A surface that mixes exposed aromatic rings with charged side chains asks two things of a binder: to cover the rings with nonpolar groups, and to give each nearby charge a partner or access to water. The rice protein Os11g0668650 (Oryza sativa subsp. japonica) presents such a site, here to a 122-residue nanobody. All structures and outcomes, including the effect of each substitution, are computed rather than measured.

Target, possibly one domain of the protein: MASDDYRLQFTSNLESPLFTGCQIKLEVRMINSDGNVIKSGPLSSAKIELLVLRDDFACDVVGNCTTEQLDEKEVKTRDGHISVLKGVVARRLVEGTCSFPGIQFREGSLRRTFTIAARVNRNEATGGHRVQEAFMGPVVVQTNRNKRKFFEKFYDY

Starting nanobody: QVQLQESGGGLVQPGGSLTLSCAASGYTSDIYVMGWFRQAPGKENEGVAAIQVARGTTTYADSVKGRFTISRDNAKDTVYLRMNSLKPEDTAIYYCASDVRNEELGLIIDYWGQGTQVTVSS

Backbone model:
Amino acid sequence: MASDDYRLQFTSNLESPLFTGCQIKLEVRMINSDGNVIKSGPLSSAKIELLVLRDDFACDVVGNCTTEQLDEKEVKTRDGHISVLKGVVARRLVEGTCSFPGIQFREGSLRRTFTIAARVNRNEATGGHRVQEAFMGPVVVQTNRNKRKFFEKFYDY
Amino acid sequence: QVQLQESGGGLVQPGGSLTLSCAASGYTSDIYVMGWFRQAPGKENEGVAAIQVARGTTTYADSVKGRFTISRDNAKDTVYLRMNSLKPEDTAIYYCASDVRNEELGLIIDYWGQGTQVTVSS
């Protein structure tokens, strides 16, 4: 990492599999080249957004993906605009950290996987600094067990 | 794919009534079951009511039997949850969910809506 670059970091990995309809909490922080959370300056309150990427995301080199490349790999519904994440997916950092509570997957990954990404909102001024995205995954998202149990009486076995 | 959109949530006094709607769109002909789930703060997601599309059979959580009714409008791919005699304990985010059965692939595909808040408070 260059000495004047910043990066986003998820504070922990989620254990796979995840489940639809279950709330998860994601936490992201902004760190400098020395590995310290920045607590002041414009980037310490930058707006961060979450997105989900498909498992055919070929760019596995952190820092080499453009905003446009990430947008191309975002998991979208057939109708084009519905994220697979539910909840508030864009939030400002407070002293370099923000939490995304109450996030849920609305659809499973079926026979595939998802990658969760965090990036600085494209409308934020970065002062010419590169802010490297954070990635978490791959994860498998499966049907919620409570949903399966509640619906099971409609299936003949 | 199937999209589910809930509506009808809001603030209501104890003893009051509210009707939630869930409209399904997309490839709706393969929807097998639709139902309602809820999640209160600090609790797990729990089933509330569900209806099997073809037969119209229903199931309810014990906590809502006699107070809630699920119904379906076959012409519009919409299910409703009529909630009567609401209690503070019914406060939650209510989610529509469905199973889509893909006969060709032998798969059951899981869909959830975005949720609608129901608050029962004096």

Numbering is sequential along each chain and follows no antibody scheme. All substitutions are in the nanobody, and each mutant is compared with its parent, the best design so far.

## Mutant 1

Tyr32Met + Thr58Trp alters CDR1 and CDR2. Tyr32 lies against target Phe154 and Tyr155 and hydrogen-bonds to the Phe154 backbone, while Thr58 only grazes Phe154. Predicted affinity falls, and the starting design remains the parent. The mutant cannot be placed with confidence. Losing the tyrosine's ring and hydroxyl may matter, as may the tryptophan's bulk.

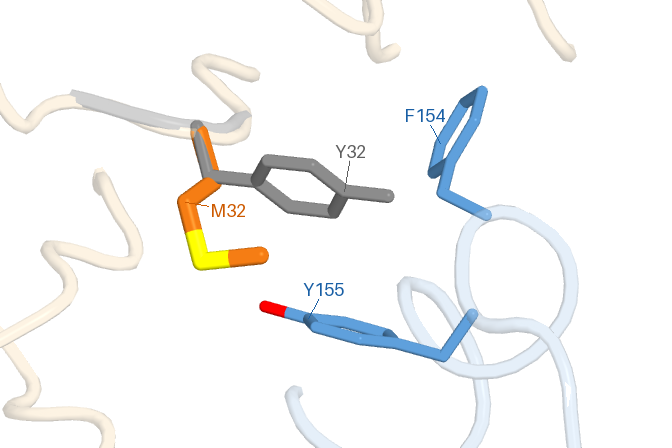
Tyr32Met, laid onto the parent's pose, with the old side chain gray, the new one orange and target Phe154 and Tyr155 blue. In every panel, a dashed line is a polar contact in that particular model; the text goes by what most predictions agree on, which may be fewer bonds.

## Mutant 2

Tyr32Phe + Ser98Trp removes the same tyrosine's hydroxyl and enlarges a CDR3 serine whose backbone hydrogen-bonds to target Lys147. The result is a poorer predicted binder, again without a reliable pose. Keeping the ring at 32 does not suffice in this pairing, which hints at a role for the hydroxyl, although Trp98 could be responsible.

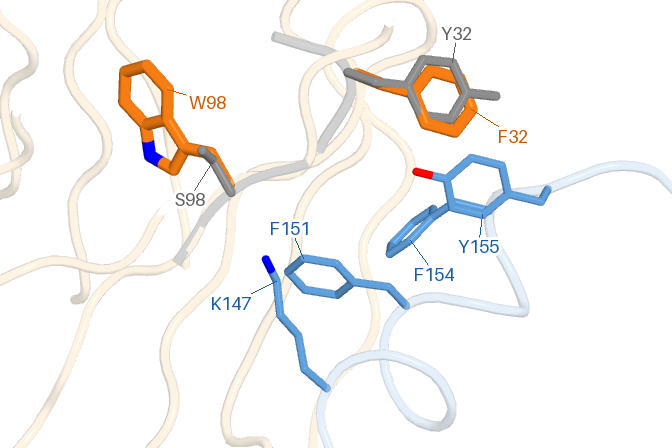
Tyr32Phe + Ser98Trp, laid onto the parent's pose, with target Lys147, Phe151, Phe154 and Tyr155.

## Mutant 3

In Val33Ile + Arg101Val, the CDR1 valine rests on target Phe151 and Phe154, and the CDR3 arginine brushes target Tyr155. Predicted affinity rises, and this mutant becomes the parent. Ile33 additionally reaches target Tyr155, and Val101 meets target Leu110.

The pose also shifts. Nanobody Asp30 and Glu103 form salt bridges with target Arg78 and Arg111, respectively, and the nanobody Leu105 backbone hydrogen-bonds to target Arg54. Lost are nanobody Glu44's hydrogen bond to target Asn146, Ala97's packing on target Lys147 and Asp99's salt bridge with target Arg148. Fuller nonpolar contact and one less positive charge near a basic surface probably help, but the two substitutions cannot be credited separately.

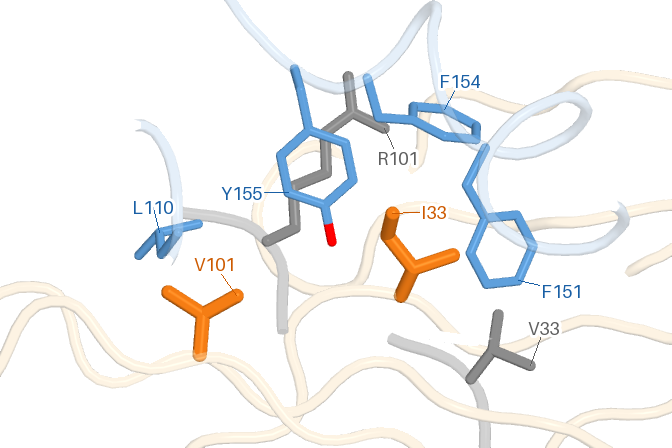
Val33Ile + Arg101Val with target Leu110, Phe151, Phe154 and Tyr155.

## Mutant 4

Thr59Gln + Ile108Gln introduces two amides. In CDR2, Thr59 contacts target Phe150, Lys153 and Phe154, hydrogen-bonding to the lysine. In CDR3, Ile108 contacts target Gly108, Leu110, Thr143 and Tyr155. The mutant is less likely to bind, by the model. Gln59 loses Lys153. Gln108 keeps a backbone hydrogen bond with target Gly108 and adds a bond to Tyr155, but no longer packs against either. The new bond apparently does not repay the lost contacts.

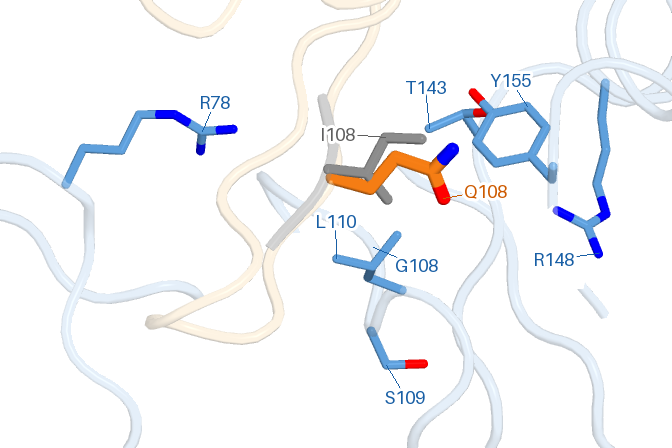
Ile108Gln with target Arg78, Gly108, Ser109, Leu110, Thr143, Arg148 and Tyr155.

## Mutant 5

Tyr27Leu + Leu107Phe replaces a CDR1 tyrosine at the edge of target Arg78 and a CDR3 leucine lying on target Glu107 and Phe114. Predicted affinity is much lower. With no dependable pose, contacts offer no explanation, though the larger ring at 107 could disturb the loop's fit.

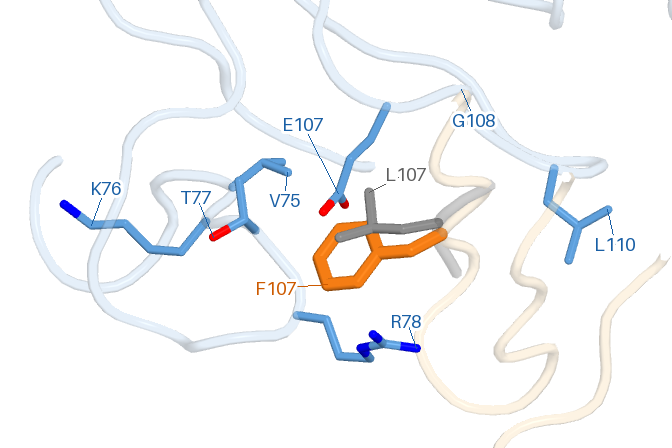
Leu107Phe with target Val75, Lys76, Thr77, Arg78, Glu107, Gly108 and Leu110.

## Mutant 6

Both substitutions of Leu105Pro + Ile109Leu fall in CDR3. Leu105 leans on target Arg78 and bonds through its backbone to target Arg54, while Ile109 touches target Glu107. Predicted affinity drops sharply, and the pose becomes uncertain. Proline restricts the backbone and may distort the stretch that meets Arg54, but Leu109 could also contribute.

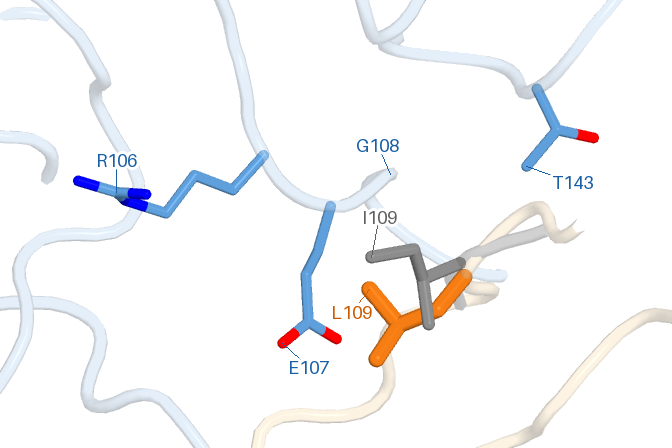
Ile109Leu, laid onto the parent's pose, with target Arg106, Glu107, Gly108 and Thr143.

## Mutant 7

Gln52Phe + Leu107Met changes a CDR2 glutamine resting on target Phe154, along with the leucine against target Glu107 and Phe114. This is a far poorer predicted binder, with no trustworthy placement. Both new side chains are hydrophobic, which suggests that shape matters here as well as nonpolar character.

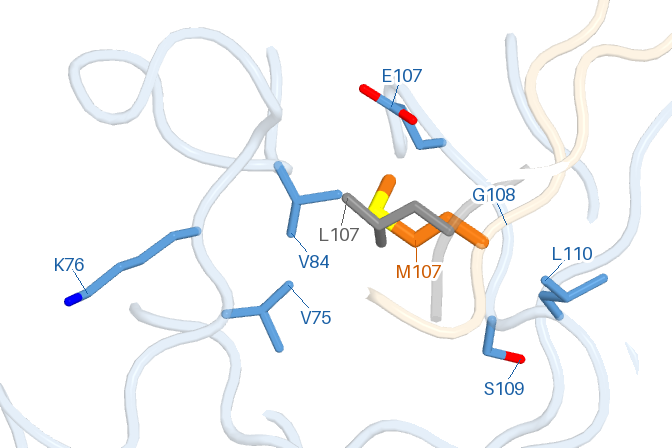
Leu107Met, laid onto the parent's pose, with target Val75, Lys76, Val84, Glu107, Gly108, Ser109 and Leu110.

## Mutant 8

Ile33Pro + Leu105Phe replaces the isoleucine spanning target Phe151, Phe154 and Tyr155 and the leucine beside target Arg54 and Arg78. By the model, the mutant is much less likely to bind. Its pose is unresolved. Proline would probably cover the three rings less well and strain CDR1, though Phe105 may share the blame.

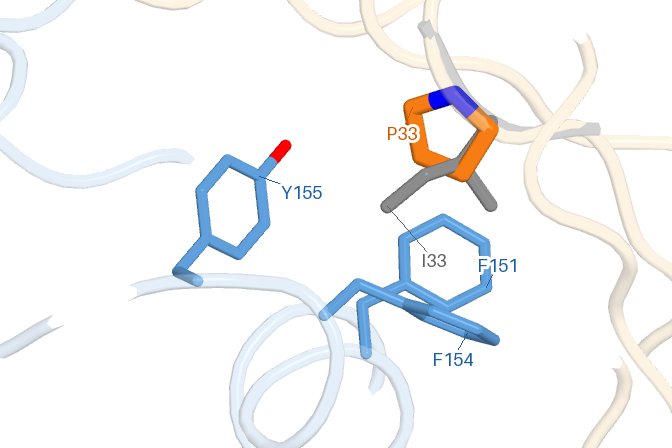
Ile33Pro, laid onto the parent's pose, with target Phe151, Phe154 and Tyr155.

## Mutant 9

Leu107Phe + Ile109His puts rings at two CDR3 positions that contact target Glu107, the first also touching target Phe114. Predicted affinity is lower. Phe107 nevertheless extends to target Val75, Lys76, Thr77 and Val84, and His109 hydrogen-bonds to target Glu107 and the Arg106 backbone. Nanobody Asp110 also gains a hydrogen bond to target Thr20. These added contacts do not explain the decline. They do show that Phe107 can be accommodated, so it is unlikely to account alone for the lost pose of mutant 5.

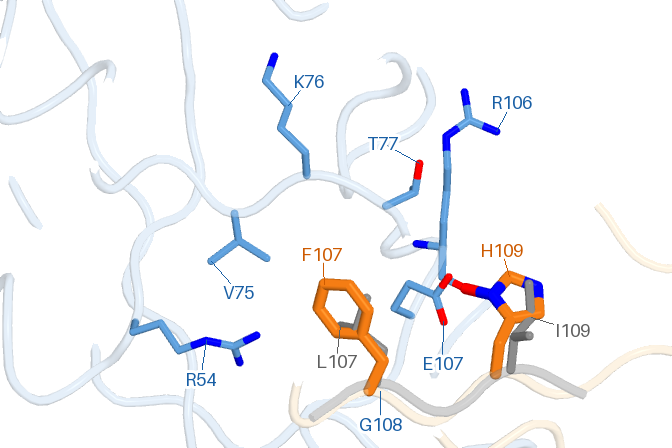
Leu107Phe + Ile109His with target Arg54, Val75, Lys76, Thr77, Arg106, Glu107 and Gly108.

## Mutant 10

In Asn102Asp + Ile109Tyr, the CDR3 asparagine makes only glancing contact with target Arg78 and Leu110, and the isoleucine sits against target Glu107. Predicted affinity rises greatly, making this mutant the new parent. Asp102 forms a salt bridge with Arg78, while Tyr109 keeps the Glu107 contact. Nanobody Asp99 gains packing and a hydrogen bond with target Thr143, and Leu105 reaches target Lys76, although Asp110 stops packing on target Lys147. The new charge pair, made with almost no change in side-chain size, is the most evident explanation, but its effect is not isolated from that of Tyr109.

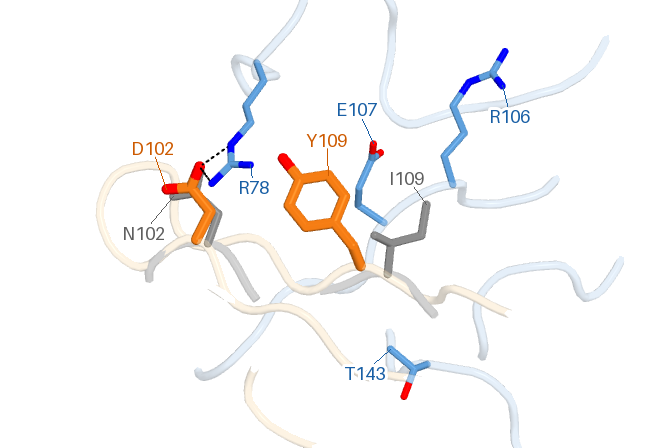
Asn102Asp + Ile109Tyr with target Arg78, Arg106, Glu107 and Thr143.

## Mutant 11

Ala50Phe + Thr59Lys enlarges two CDR2 residues facing a target helix. Ala50 contacts its Phe150, Phe151 and Phe154, and Thr59 its Phe150, Lys153 and Phe154. The mutant is a much poorer predicted binder. Both positions lose Phe154, and Lys59 also loses Lys153. Nanobody Tyr32 gives up its bond to the Phe154 backbone and Asp110 its packing on target Asn144, while Ile108 picks up target Tyr157. The larger side chains probably hold the helix away, and Lys59 may repel Lys153.

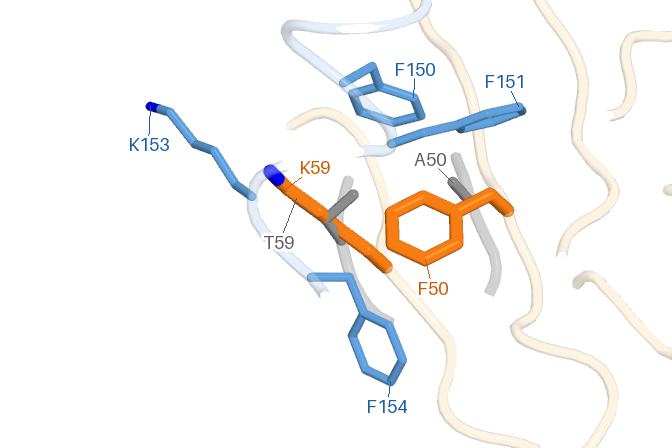
Ala50Phe + Thr59Lys with target Phe150, Phe151, Lys153 and Phe154.

## Mutant 12

Leu105Pro + Leu107Ile alters two CDR3 leucines. Leu105 lies along target Lys76, Thr77 and Arg78 with its backbone bonded to target Arg54, and Leu107 touches target Thr77, Glu107 and Phe114. Predicted affinity falls steeply, and no convincing pose emerges. As with mutant 6, proline may distort the loop, and isoleucine's branch near the backbone could compound this.

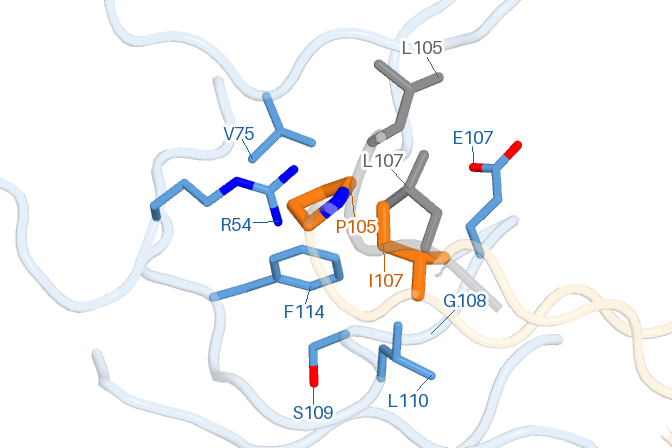
Leu105Pro + Leu107Ile, laid onto the parent's pose, with target Arg54, Val75, Glu107, Gly108, Ser109, Leu110 and Phe114.

## Mutant 13

Tyr27Arg + Ile51Arg adds two positive charges. Tyr27 now rests on target Arg78, while Ile51 in CDR2 scarcely reaches target Phe154. Predicted affinity is essentially unchanged, and the parent is retained. Arg27 keeps contact with Arg78 despite their like charges, and Arg51 stays marginal. Both positions may be exposed enough for water to screen the charge.

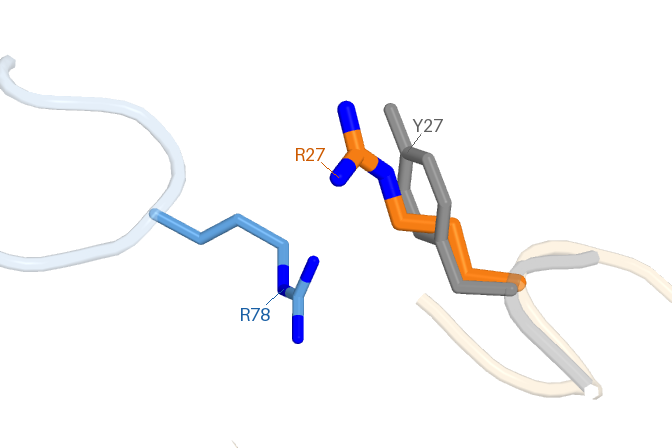
Tyr27Arg with target Arg78.

## Mutant 14

Ala97Trp + Glu103Trp changes two CDR3 residues: an alanine just within reach of target Lys147 and Phe151, and the glutamate paired with target Arg111. The mutant is far less likely to bind, by the model, and its placement is unreliable. Trp103 cannot form the salt bridge, and Trp97 may crowd the base of the loop.

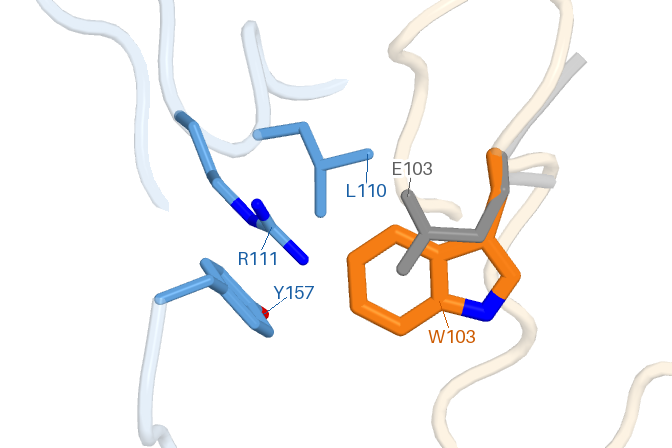
Glu103Trp with target Leu110, Arg111 and Tyr157.

## Mutant 15

Thr57Met + Asp102Met replaces a CDR2 threonine on the fringe of target Phe154 and the aspartate paired with target Arg78. Predicted affinity is far lower, with no well-defined pose. Removing the carboxylate is the likelier cause, in keeping with mutant 10, though Met57 cannot be excluded.

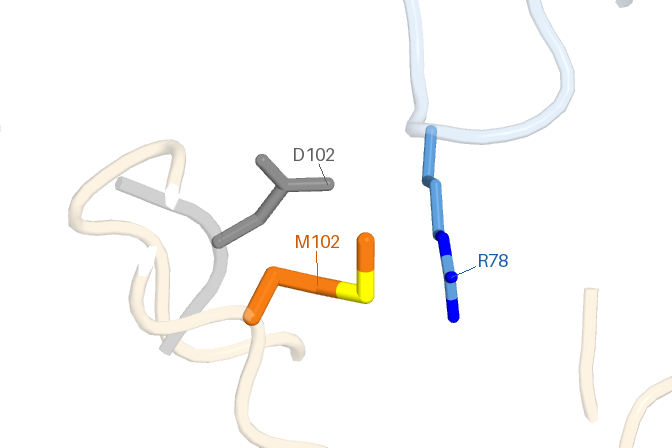
Asp102Met with target Arg78.

## Mutant 16

In Tyr27Gly + Leu107Lys, the tyrosine contacts target Arg78, and the leucine contacts target Thr77, Glu107 and Phe114. The outcome is a much poorer predicted binder that cannot be confidently positioned. Lysine could in principle pair with Glu107, but it also brings charge toward Phe114 and a basic loop. Glycine may additionally loosen CDR1.

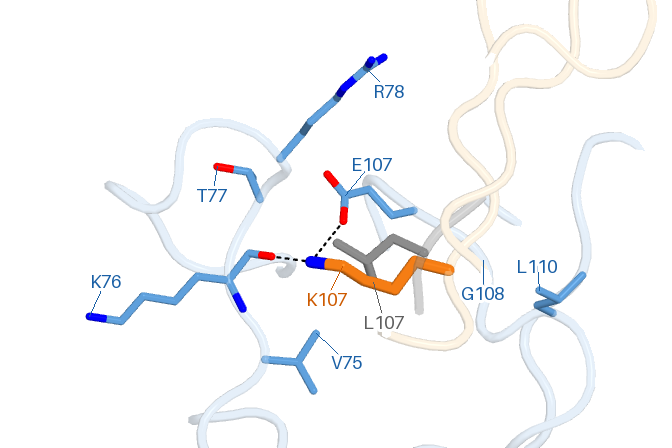
Leu107Lys with target Val75, Lys76, Thr77, Arg78, Glu107, Gly108 and Leu110.

## Mutant 17

Val101Arg + Tyr109Ile restores two starting residues, replacing the valine on target Leu110 and the tyrosine on target Glu107. Predicted affinity falls a long way, and the pose is no longer secure. Ile109 supported a pose in mutant 3, so suspicion falls more on Arg101, which returns a positive charge to a nonpolar contact. Losing the tyrosine may also count.

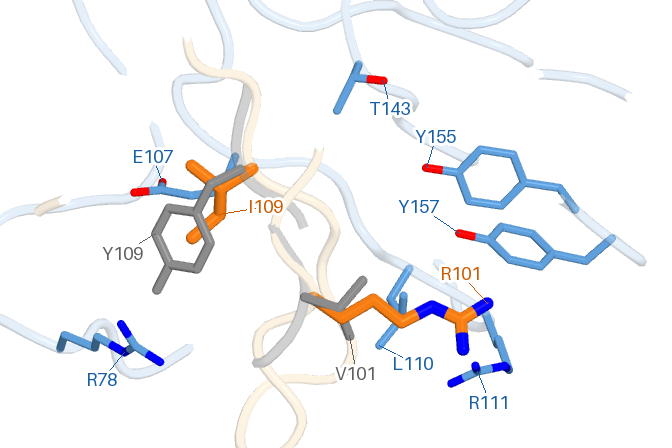
Val101Arg + Tyr109Ile, laid onto the parent's pose, with target Arg78, Glu107, Leu110, Arg111, Thr143, Tyr155 and Tyr157.

## Final design and site preferences

Mutant 10 is the best design overall, carrying Val33Ile + Arg101Val + Asn102Asp + Ile109Tyr. It is a far better predicted binder than the starting nanobody, and its interface is modelled with confidence.

Final nanobody: QVQLQESGGGLVQPGGSLTLSCAASGYTSDIYIMGWFRQAPGKENEGVAAIQVARGTTTYADSVKGRFTISRDNAKDTVYLRMNSLKPEDTAIYYCASDVVDEELGLIYDYWGQGTQVTVSS

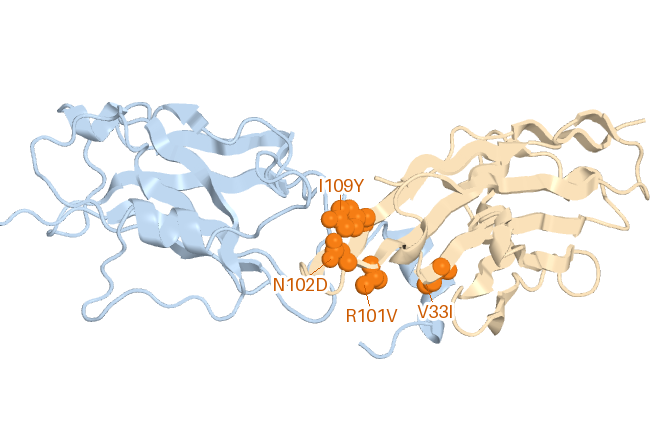
The whole final complex, with the target pale blue, the nanobody pale orange and the side chains that differ from the start as orange spheres.

Because substitutions come in pairs, preferences at single positions are inferences. Against target Phe150, Phe151, Phe154 and Tyr155, the predictions favor a close-fitting nanobody surface: aromatic Tyr32 and Phe37, branched Ile33, and small Ala50 and Thr59. Around the target's positive charges they favor carboxylates, with nanobody Asp30 and Asp102 at Arg78, Glu103 at Arg111, and Asp99 and Asp110 at Lys147.

Elsewhere in CDR3, they favor nonpolar Val101 and Ile108 against target Leu110, leucines at 105 and 107, and Tyr109 against target Glu107, with backbone hydrogen bonds to target Arg54 and Gly108 preserved. They disfavor proline at 33 or 105, added bulk at 50 or 59, charged or polar replacements at 101, 107 or 108, and removal of the acids at 102 and 103. Peripheral positions 27 and 51 accept arginine without predicted gain, and extra contacts alone do not ensure a higher predicted affinity.